# Reading a Binder Against a J Domain

The target is a bacterial J domain-containing protein; J domains are best known as partners of Hsp70 chaperones. The binder is a minibinder of 63 residues. Nobody has made or tested any of these proteins: the structures are computed, and every effect on binding is a prediction.

Target, J domain-containing protein: MNHINRCYEILGLQPGVTLEQVKQAYRDLTMVWHPDRFSHNPRLQEKAQEELKKINEAYEVLKSSTFSASANTHSSSSASSTDERSDSQKTRQSNSY

Starting design, the first reference: QNSKEEELKELLEMFIIIAKAIKEEGLSENARRALKRLRKKILKLAKEVGKYDEAIKIVNEAL

Folding the sequences together gives this model.
Amino acid sequence: MNHINRCYEILGLQPGVTLEQVKQAYRDLTMVWHPDRFSHNPRLQEKAQEELKKINEAYEVLKSSTFSASANTHSSSSASSTDERSDSQKTRQSNSY
Amino acid sequence: QNSKEEELKELLEMFIIIAKAIKEEGLSENARRALKRLRKKILKLAKEVGKYDEAIKIVNEAL
Repeated sequence: MNHINRCYEILGLQPGVTLEQVKQAYRDLTMVWHPDRFSHNPRLQEKAQEELKKINEAYEVLKSSTFSASANTHSSSSASSTDERSDSQKTRQSNSY
Repeated sequence: QNSKEEELKELLEMFIIIAKAIKEEGLSENARRALKRLRKKILKLAKEVGKYDEAIKIVNEAL
């Protein structure tokens, strides 16, 4: 119970936000703590990686409890109809096979 | 030298770097919240080592 709330807190979120908000927070925080920002100072890189580890773990917990159903609705980017690989127009004629 | 003072210097440097990234890269509200959380940690540590006023000036200047 408090475990889940801690994961939201690590991501800077309130419990009950959407799966999309969780994913966006995760992405934003990995950009904030990206080791490349601190490449000049190994101690700062180490601190950044410690924060990233916490962020990753919190995301995994929330992903497994909160958006399992969302993952089921499919993150399949195959919904990108513009990228239907139409460079082979025979695709719709897969009757070519 | 106190390890807490060294940690404070490190956190302040991280704060400055992140604050600059937010301004230059246009990072989101989530990044600003992370910066606010880091600010709280910095000021708490600065109070412990007697450098609160110095730290708050640095933080405000970086924003």

How does this design sit? Its helix 1 runs along a greasy patch of the target, with Met14, Ile17 and Ile18 reaching Trp33 and Phe38. Beside that patch, the binder's Glu7 and Glu10 form salt bridges with the target's Lys47, and Glu10 also pairs with Arg43. Helix 2 covers the other side: Asn30 meets Asp28, Arg33 and Arg37 hydrogen-bond to the target's backbone at Gly12 and Ile10, and Leu38 touches Trp33. A candidate that is predicted to beat the reference replaces it; otherwise the reference stays.

## The Loop and the Start of Helix 2

How should the S28G/R33H variant be ranked against the reference in binding the target?

Prediction: Above the reference, by a plain margin. In the loop, Ser28 gives up its hydrogen bond to Asp28, and Gly28 hardly touches that residue. In helix 2, Arg33 bonded only to the backbone of Gly12; His33 bonds to the backbone of Glu9, Ile10 and Gly12 and rests on Leu11. The richer contacts of His33 may outweigh the lost serine bond, but the two substitutions are not separated. Both Gly28 and His33 now belong to the reference.

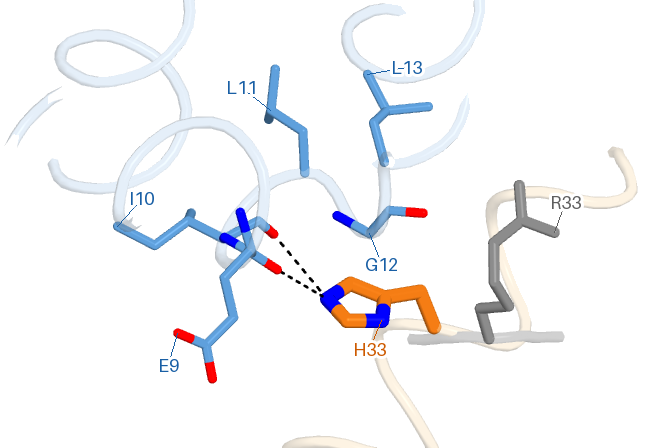
R33H beside the target's Glu9, Ile10, Leu11, Gly12 and Leu13, with the old side chain gray, the new one orange and the target's residues blue. Dashes in these pictures mark polar contacts in a single prediction; the text goes by what most predictions agree on, which may be fewer bonds.

## The Greasy Patch and Its Charged Edge

Should E7Q/I18E, both in helix 1, go into the affinity-maturation round?

Prediction: No; it seems to undermine binding badly. Gln7 loses the salt bridge to Lys47. Glu18 still lies against Val32, Trp33 and Phe38, where Ile18 was, but it probably brings a charge into a nonpolar setting. Either change could contribute, and the reference stands.

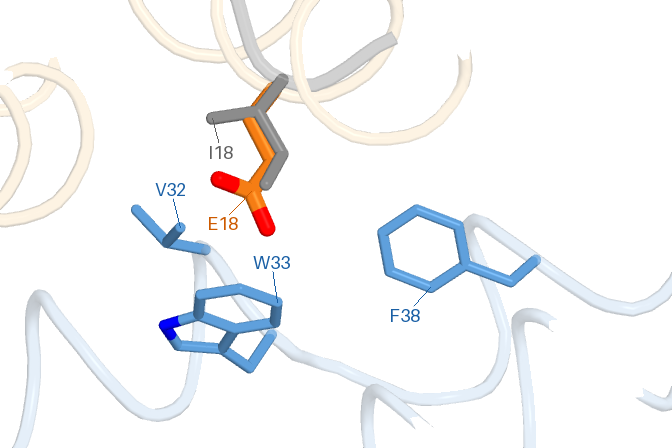
I18E beside the target's Val32, Trp33 and Phe38.

Would E10R in helix 1 with L38F in helix 2 tighten or loosen the grip on the target?

Prediction: Loosen it, by a large margin. Glu10 forms salt bridges with Arg43 and Lys47; Arg10 sets a positive charge near Arg43 instead, which likely repels. Phe38 still touches Trp33, as Leu38 does, so its share of the loss is unclear. The reference is unchanged.

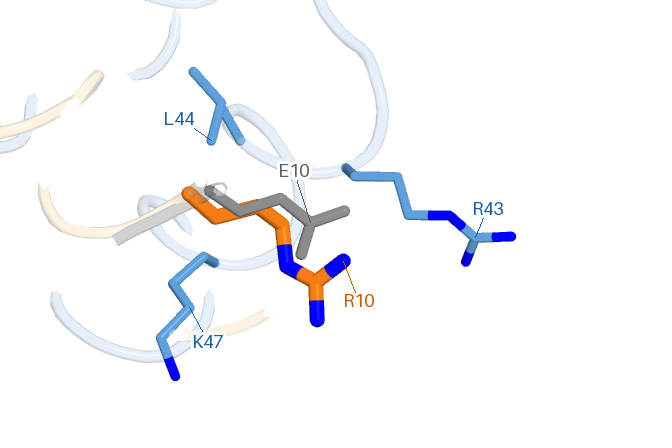
E10R beside the target's Arg43, Leu44 and Lys47.

How would binding to the target shift if the binder took on A21Q in helix 1 and A34V in helix 2?

Prediction: It would probably weaken a great deal. Yet Gln21 gains a hydrogen bond to Arg37, and Val34 touches Val32 and Trp33 just as Ala34 does. Nearby, Leu27 loses Val32 and His33 loses its bond to the backbone of Ile10. These losses may reflect crowding by larger side chains, but the contacts do not settle it. Neither substitution is carried forward.

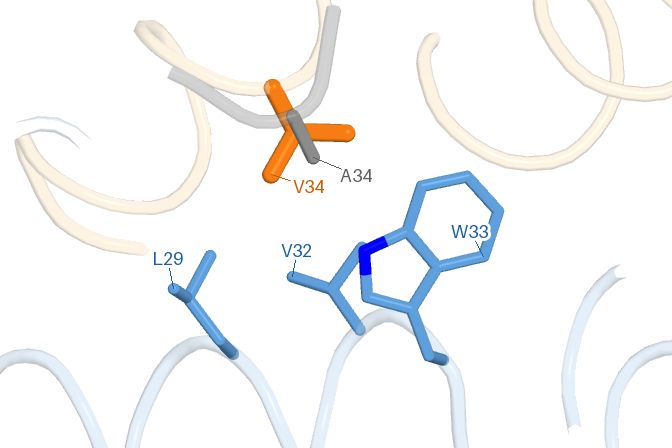
A34V beside the target's Leu29, Val32 and Trp33.

How should the E6G/M14F variant, changed twice in helix 1, be ranked against the reference?

Prediction: Below the reference, and far below. Gly6 gives up the salt bridge that Glu6 makes with Arg43. Phe14 still meets Trp33, Phe38, Leu44 and Lys47 but loses Ala48. A rigid ring may suit this site less well than flexible methionine, though the pair leaves that open. The reference keeps Glu6 and Met14.

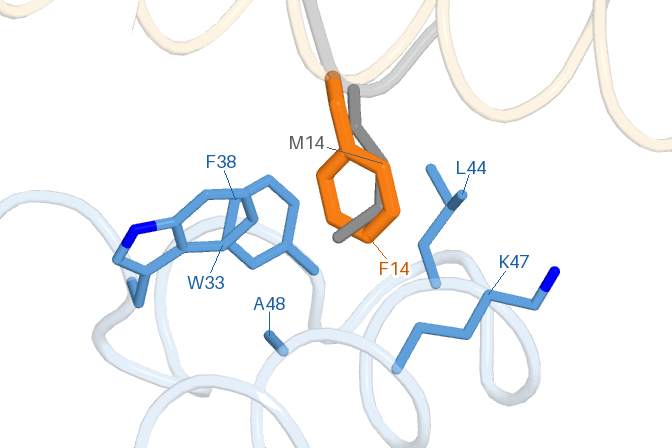
M14F beside the target's Trp33, Phe38, Leu44, Lys47 and Ala48.

Should E13P in helix 1 with L27F in the loop go into the affinity-maturation round?

Prediction: No; it seems to undermine binding severely. Pro13 loses the hydrogen bond from Glu13 to His40, and proline tends to disturb a helix, a likely part of the trouble. Phe27 keeps Val32 and adds Met31, so extra contact does not rescue the candidate. The reference remains.

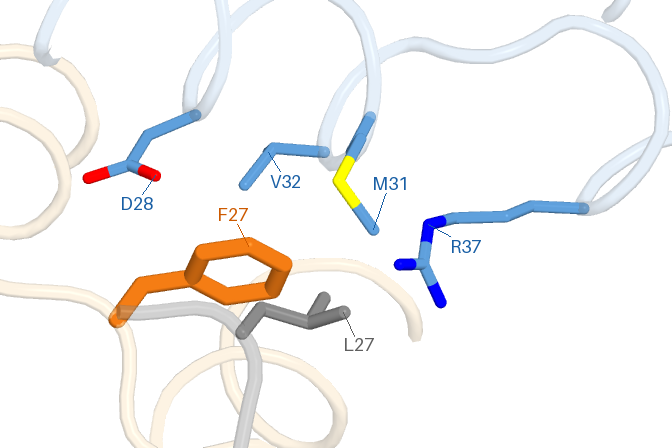
L27F beside the target's Asp28, Met31, Val32 and Arg37.

## Helix 2 Between Trp33 and Glu51

Would R37I/L38M tighten or loosen the grip on the target?

Prediction: Loosen it, plainly. In the reference, Arg37 forms a salt bridge with Glu51, though Lys54 is a like charge close by. Ile37 cannot make that bridge and only grazes Glu9 and Gly12, a probable cost. Met38 still touches Trp33, as Leu38 does. Both original residues stay.

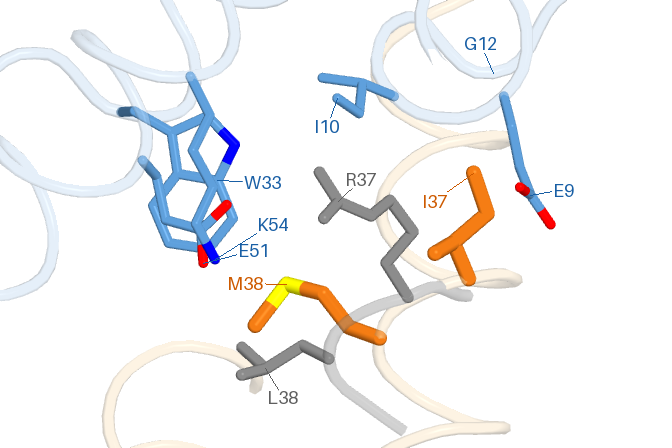
R37I and L38M beside the target's Glu9, Ile10, Gly12, Trp33, Glu51 and Lys54.

How would binding to the target shift if the binder took on A34L/R37P?

Prediction: It would likely weaken sharply. Leu34 leaves Val32 and Trp33 and lies against Ala25, Asp28 and Leu29. Pro37 rests on Gly12 but loses the salt bridge to Glu51. Lost charge pairing and a proline inside helix 2 are both plausible causes, and the larger Leu34 may add to them. The reference holds.

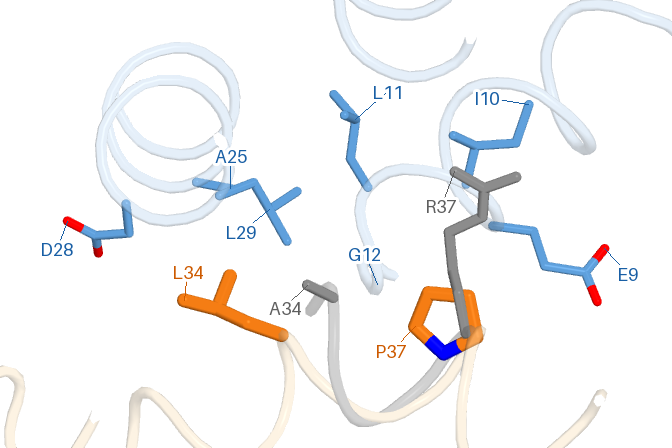
A34L and R37P beside the target's Glu9, Ile10, Leu11, Gly12, Ala25, Asp28 and Leu29, with the old binder laid onto the new pose.

How should the E6Q/R37K variant be ranked against the reference?

Prediction: Level with the reference. Gln6 hardly touches Arg43, so the salt bridge from Glu6 is gone. Lys37 trades the bridge to Glu51 for hydrogen bonds to the backbone of Glu9 and Ile10, while His33 loses its own bonds there. Gains and losses may roughly cancel. With no predicted advantage, the candidate is not adopted.

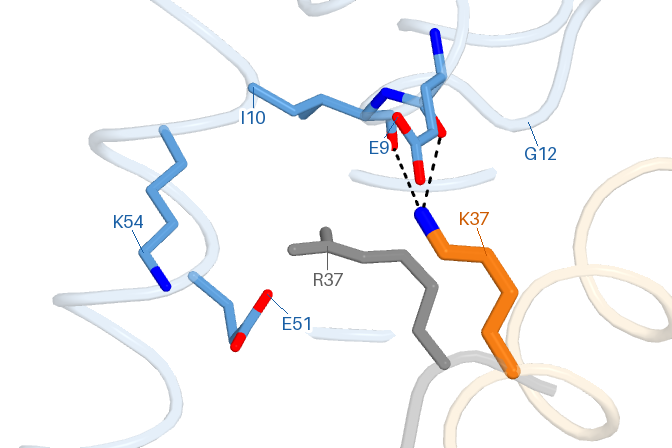
R37K beside the target's Glu9, Ile10, Gly12, Glu51 and Lys54.

## Back Across Both Helices

Should E6I/M14R, both in helix 1, go into the affinity-maturation round?

Prediction: No; it seems to undermine binding heavily. The binder shifts in its modelled pose. Arg14 forms a salt bridge with Glu51 but keeps only Trp33 of the patch that Met14 covers, and Ile6 has no lasting contact. Glu10 also loses Arg43 and Leu44. A charge probably suits this nonpolar site poorly. Met14 and Glu6 stay in the reference.

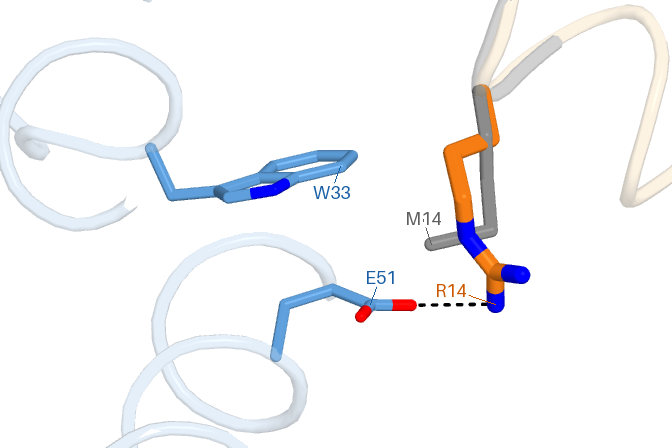
M14R beside the target's Trp33 and Glu51, with the old binder laid onto the new pose.

Would I17S in helix 1 with N30A in helix 2 tighten or loosen the grip on the target?

Prediction: Loosen it, by a large margin. Ser17 touches Arg37 but loses Phe38, which Ile17 reaches. Ala30 meets Ala25 and Leu29 but drops the hydrogen bonds Asn30 makes to Asp28. Less greasy contact and less polar pairing may both matter. The reference is kept.

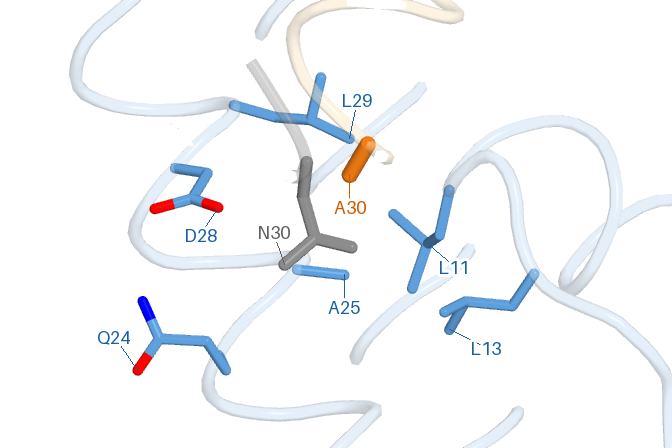
N30A beside the target's Leu11, Leu13, Gln24, Ala25, Asp28 and Leu29.

How would binding to the target shift if the binder took on E7Y in helix 1 and E29D in helix 2?

Prediction: It would likely weaken greatly. Tyr7 lies against Lys47, but it has no negative charge to replace the salt bridge from Glu7, a likely cost. Glu29 scarcely meets Asp28 to begin with, and Asp29 makes no lasting contact. Neither substitution enters the reference.

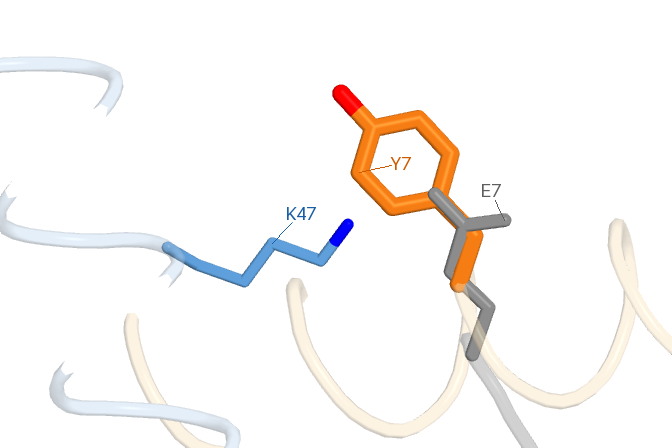
E7Y beside the target's Lys47.

How should the E10D/N30E variant be ranked against the reference?

Prediction: Below the reference, by a plain margin. In helix 1, the shorter Asp10 keeps its salt bridge with Arg43 but loses the one with Lys47. In helix 2, Glu30 loses the hydrogen bonds to Asp28 and places a second negative charge beside it, which probably hurts. The pair does not show which matters more, and the reference stays.

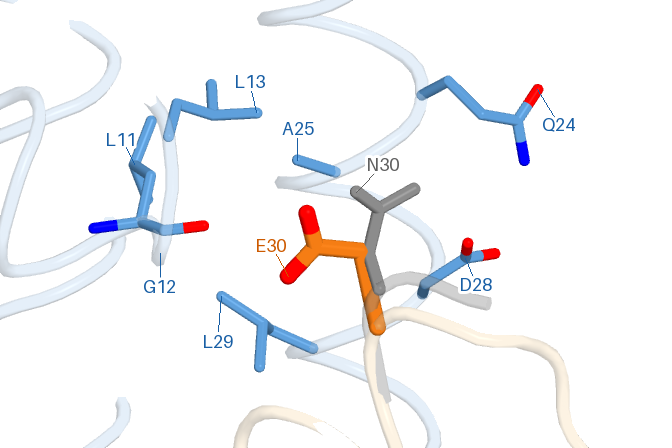
N30E beside the target's Leu11, Gly12, Leu13, Gln24, Ala25, Asp28 and Leu29.

Should I17L in helix 1 with L38M in helix 2 go into the affinity-maturation round?

Prediction: No; it seems to undermine binding, plainly though not drastically. Leu17 keeps Phe38 but loses Arg37, while Met38 still touches Trp33. All these side chains are nonpolar, so the difference may lie in shape; the contacts explain it only partly. Ile17 and Leu38 remain.

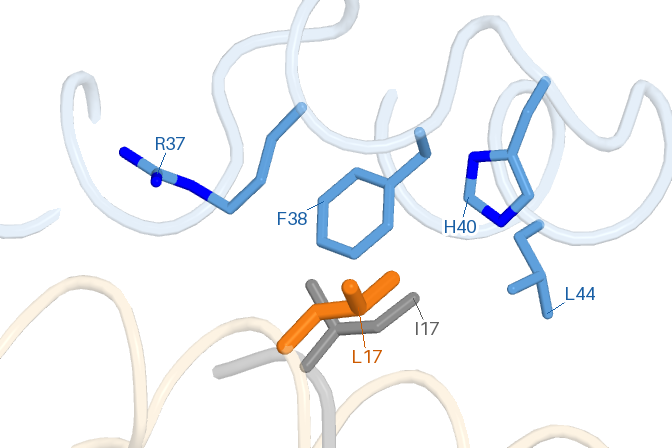
I17L beside the target's Arg37, Phe38, His40 and Leu44.

## The Edge and the Middle of Helix 1

Would E6R in helix 1 with K44P in helix 2 tighten or loosen the grip on the target?

Prediction: Tighten it, by a plain margin. This is puzzling: Arg6 swaps a salt bridge with Arg43 for a like charge near it, and neither Lys44 nor Pro44 has a lasting target contact. The contacts do not explain the gain, nor which substitution brings it. Arg6 and Pro44 both join the reference.

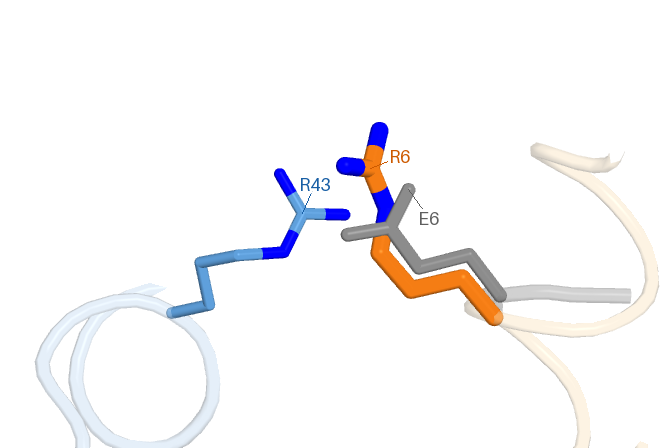
E6R beside the target's Arg43.

How would binding to the target shift if the binder took on I17T/I22V, both in helix 1?

Prediction: It would probably weaken by a large margin. Thr17 still touches Phe38, but it is smaller and more polar than Ile17, which may suit the patch less. Residue 22 has no lasting target contact as isoleucine or valine, so its part is unclear. The reference is unchanged.

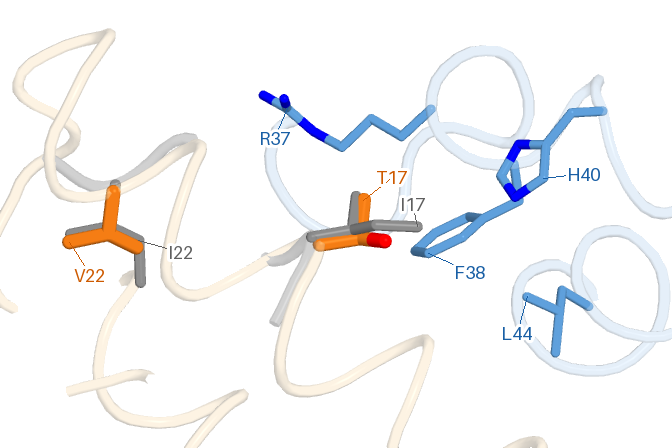
I17T and I22V beside the target's Arg37, Phe38, His40 and Leu44.

How should the E7Y/I22V variant, again within helix 1, be ranked against the reference?

Prediction: Below the reference, and far below. Tyr7 once more lies against Lys47 without the salt bridge Glu7 provides, and the missing charge is again a likely cost. Val22, like Ile22, stays clear of the target, though its effect is not isolated. The reference keeps Glu7 and Ile22.

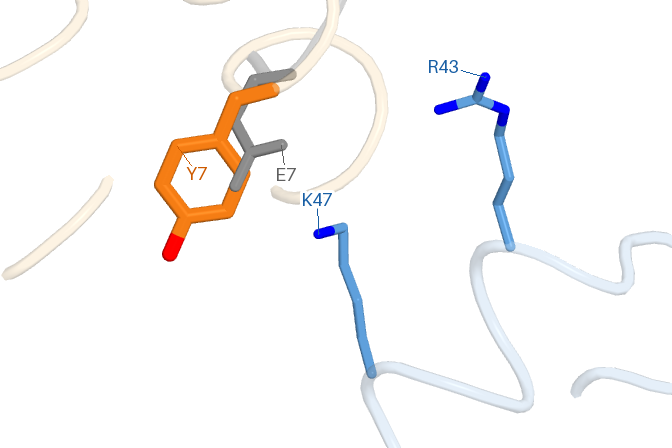
E7Y beside the target's Arg43 and Lys47.

## What This Target Wants from a Binder

The best design overall is the starting one with S28G, R33H, E6R and K44P, predicted to bind better than the start.

Best design: QNSKERELKELLEMFIIIAKAIKEEGLGENARHALKRLRKKILPLAKEVGKYDEAIKIVNEAL

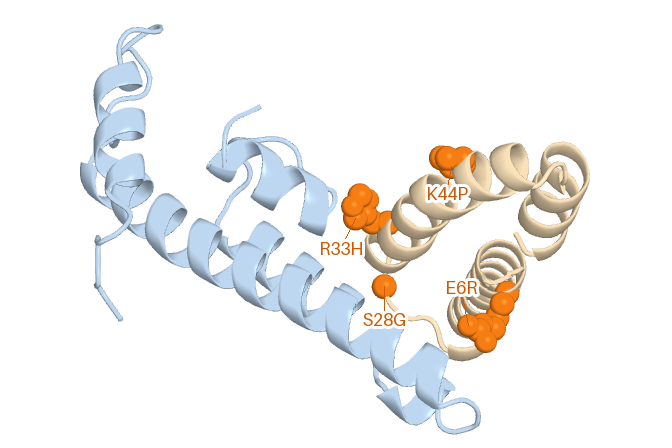
The whole complex, target pale blue and binder pale orange, with the side chains that differ from the start as orange spheres.

What do the predictions favor? First, nonpolar side chains over Trp33 and Phe38: Met14, Ile17 and Ile18 in helix 1. Charge at 14 or 18, and serine or threonine at 17, appear only in candidates that fall far behind. Shape may count too, since Phe14 and Leu17 also sit in weaker ones. Leu27, Ala34 and Leu38 complete this surface, and no replacement tried there comes with a gain.

Second, acids facing the target's basic residues: Glu7 toward Lys47, Glu10 toward Arg43 and Lys47, Glu13 toward His40. Position 6 is more forgiving, as its salt bridge can go without a predicted loss.

Third, polar groups along helix 2: Asn30 for Asp28, His33 for the backbone from Glu9 to Gly12, and a basic residue at 37, where arginine and lysine look comparable but isoleucine and proline do not.

What should be avoided? Charge in the greasy patch, positive charge at 10, negative charge at 30, and proline at 13 or 37. Since every candidate changes two residues at once, these remain leanings, not isolated effects.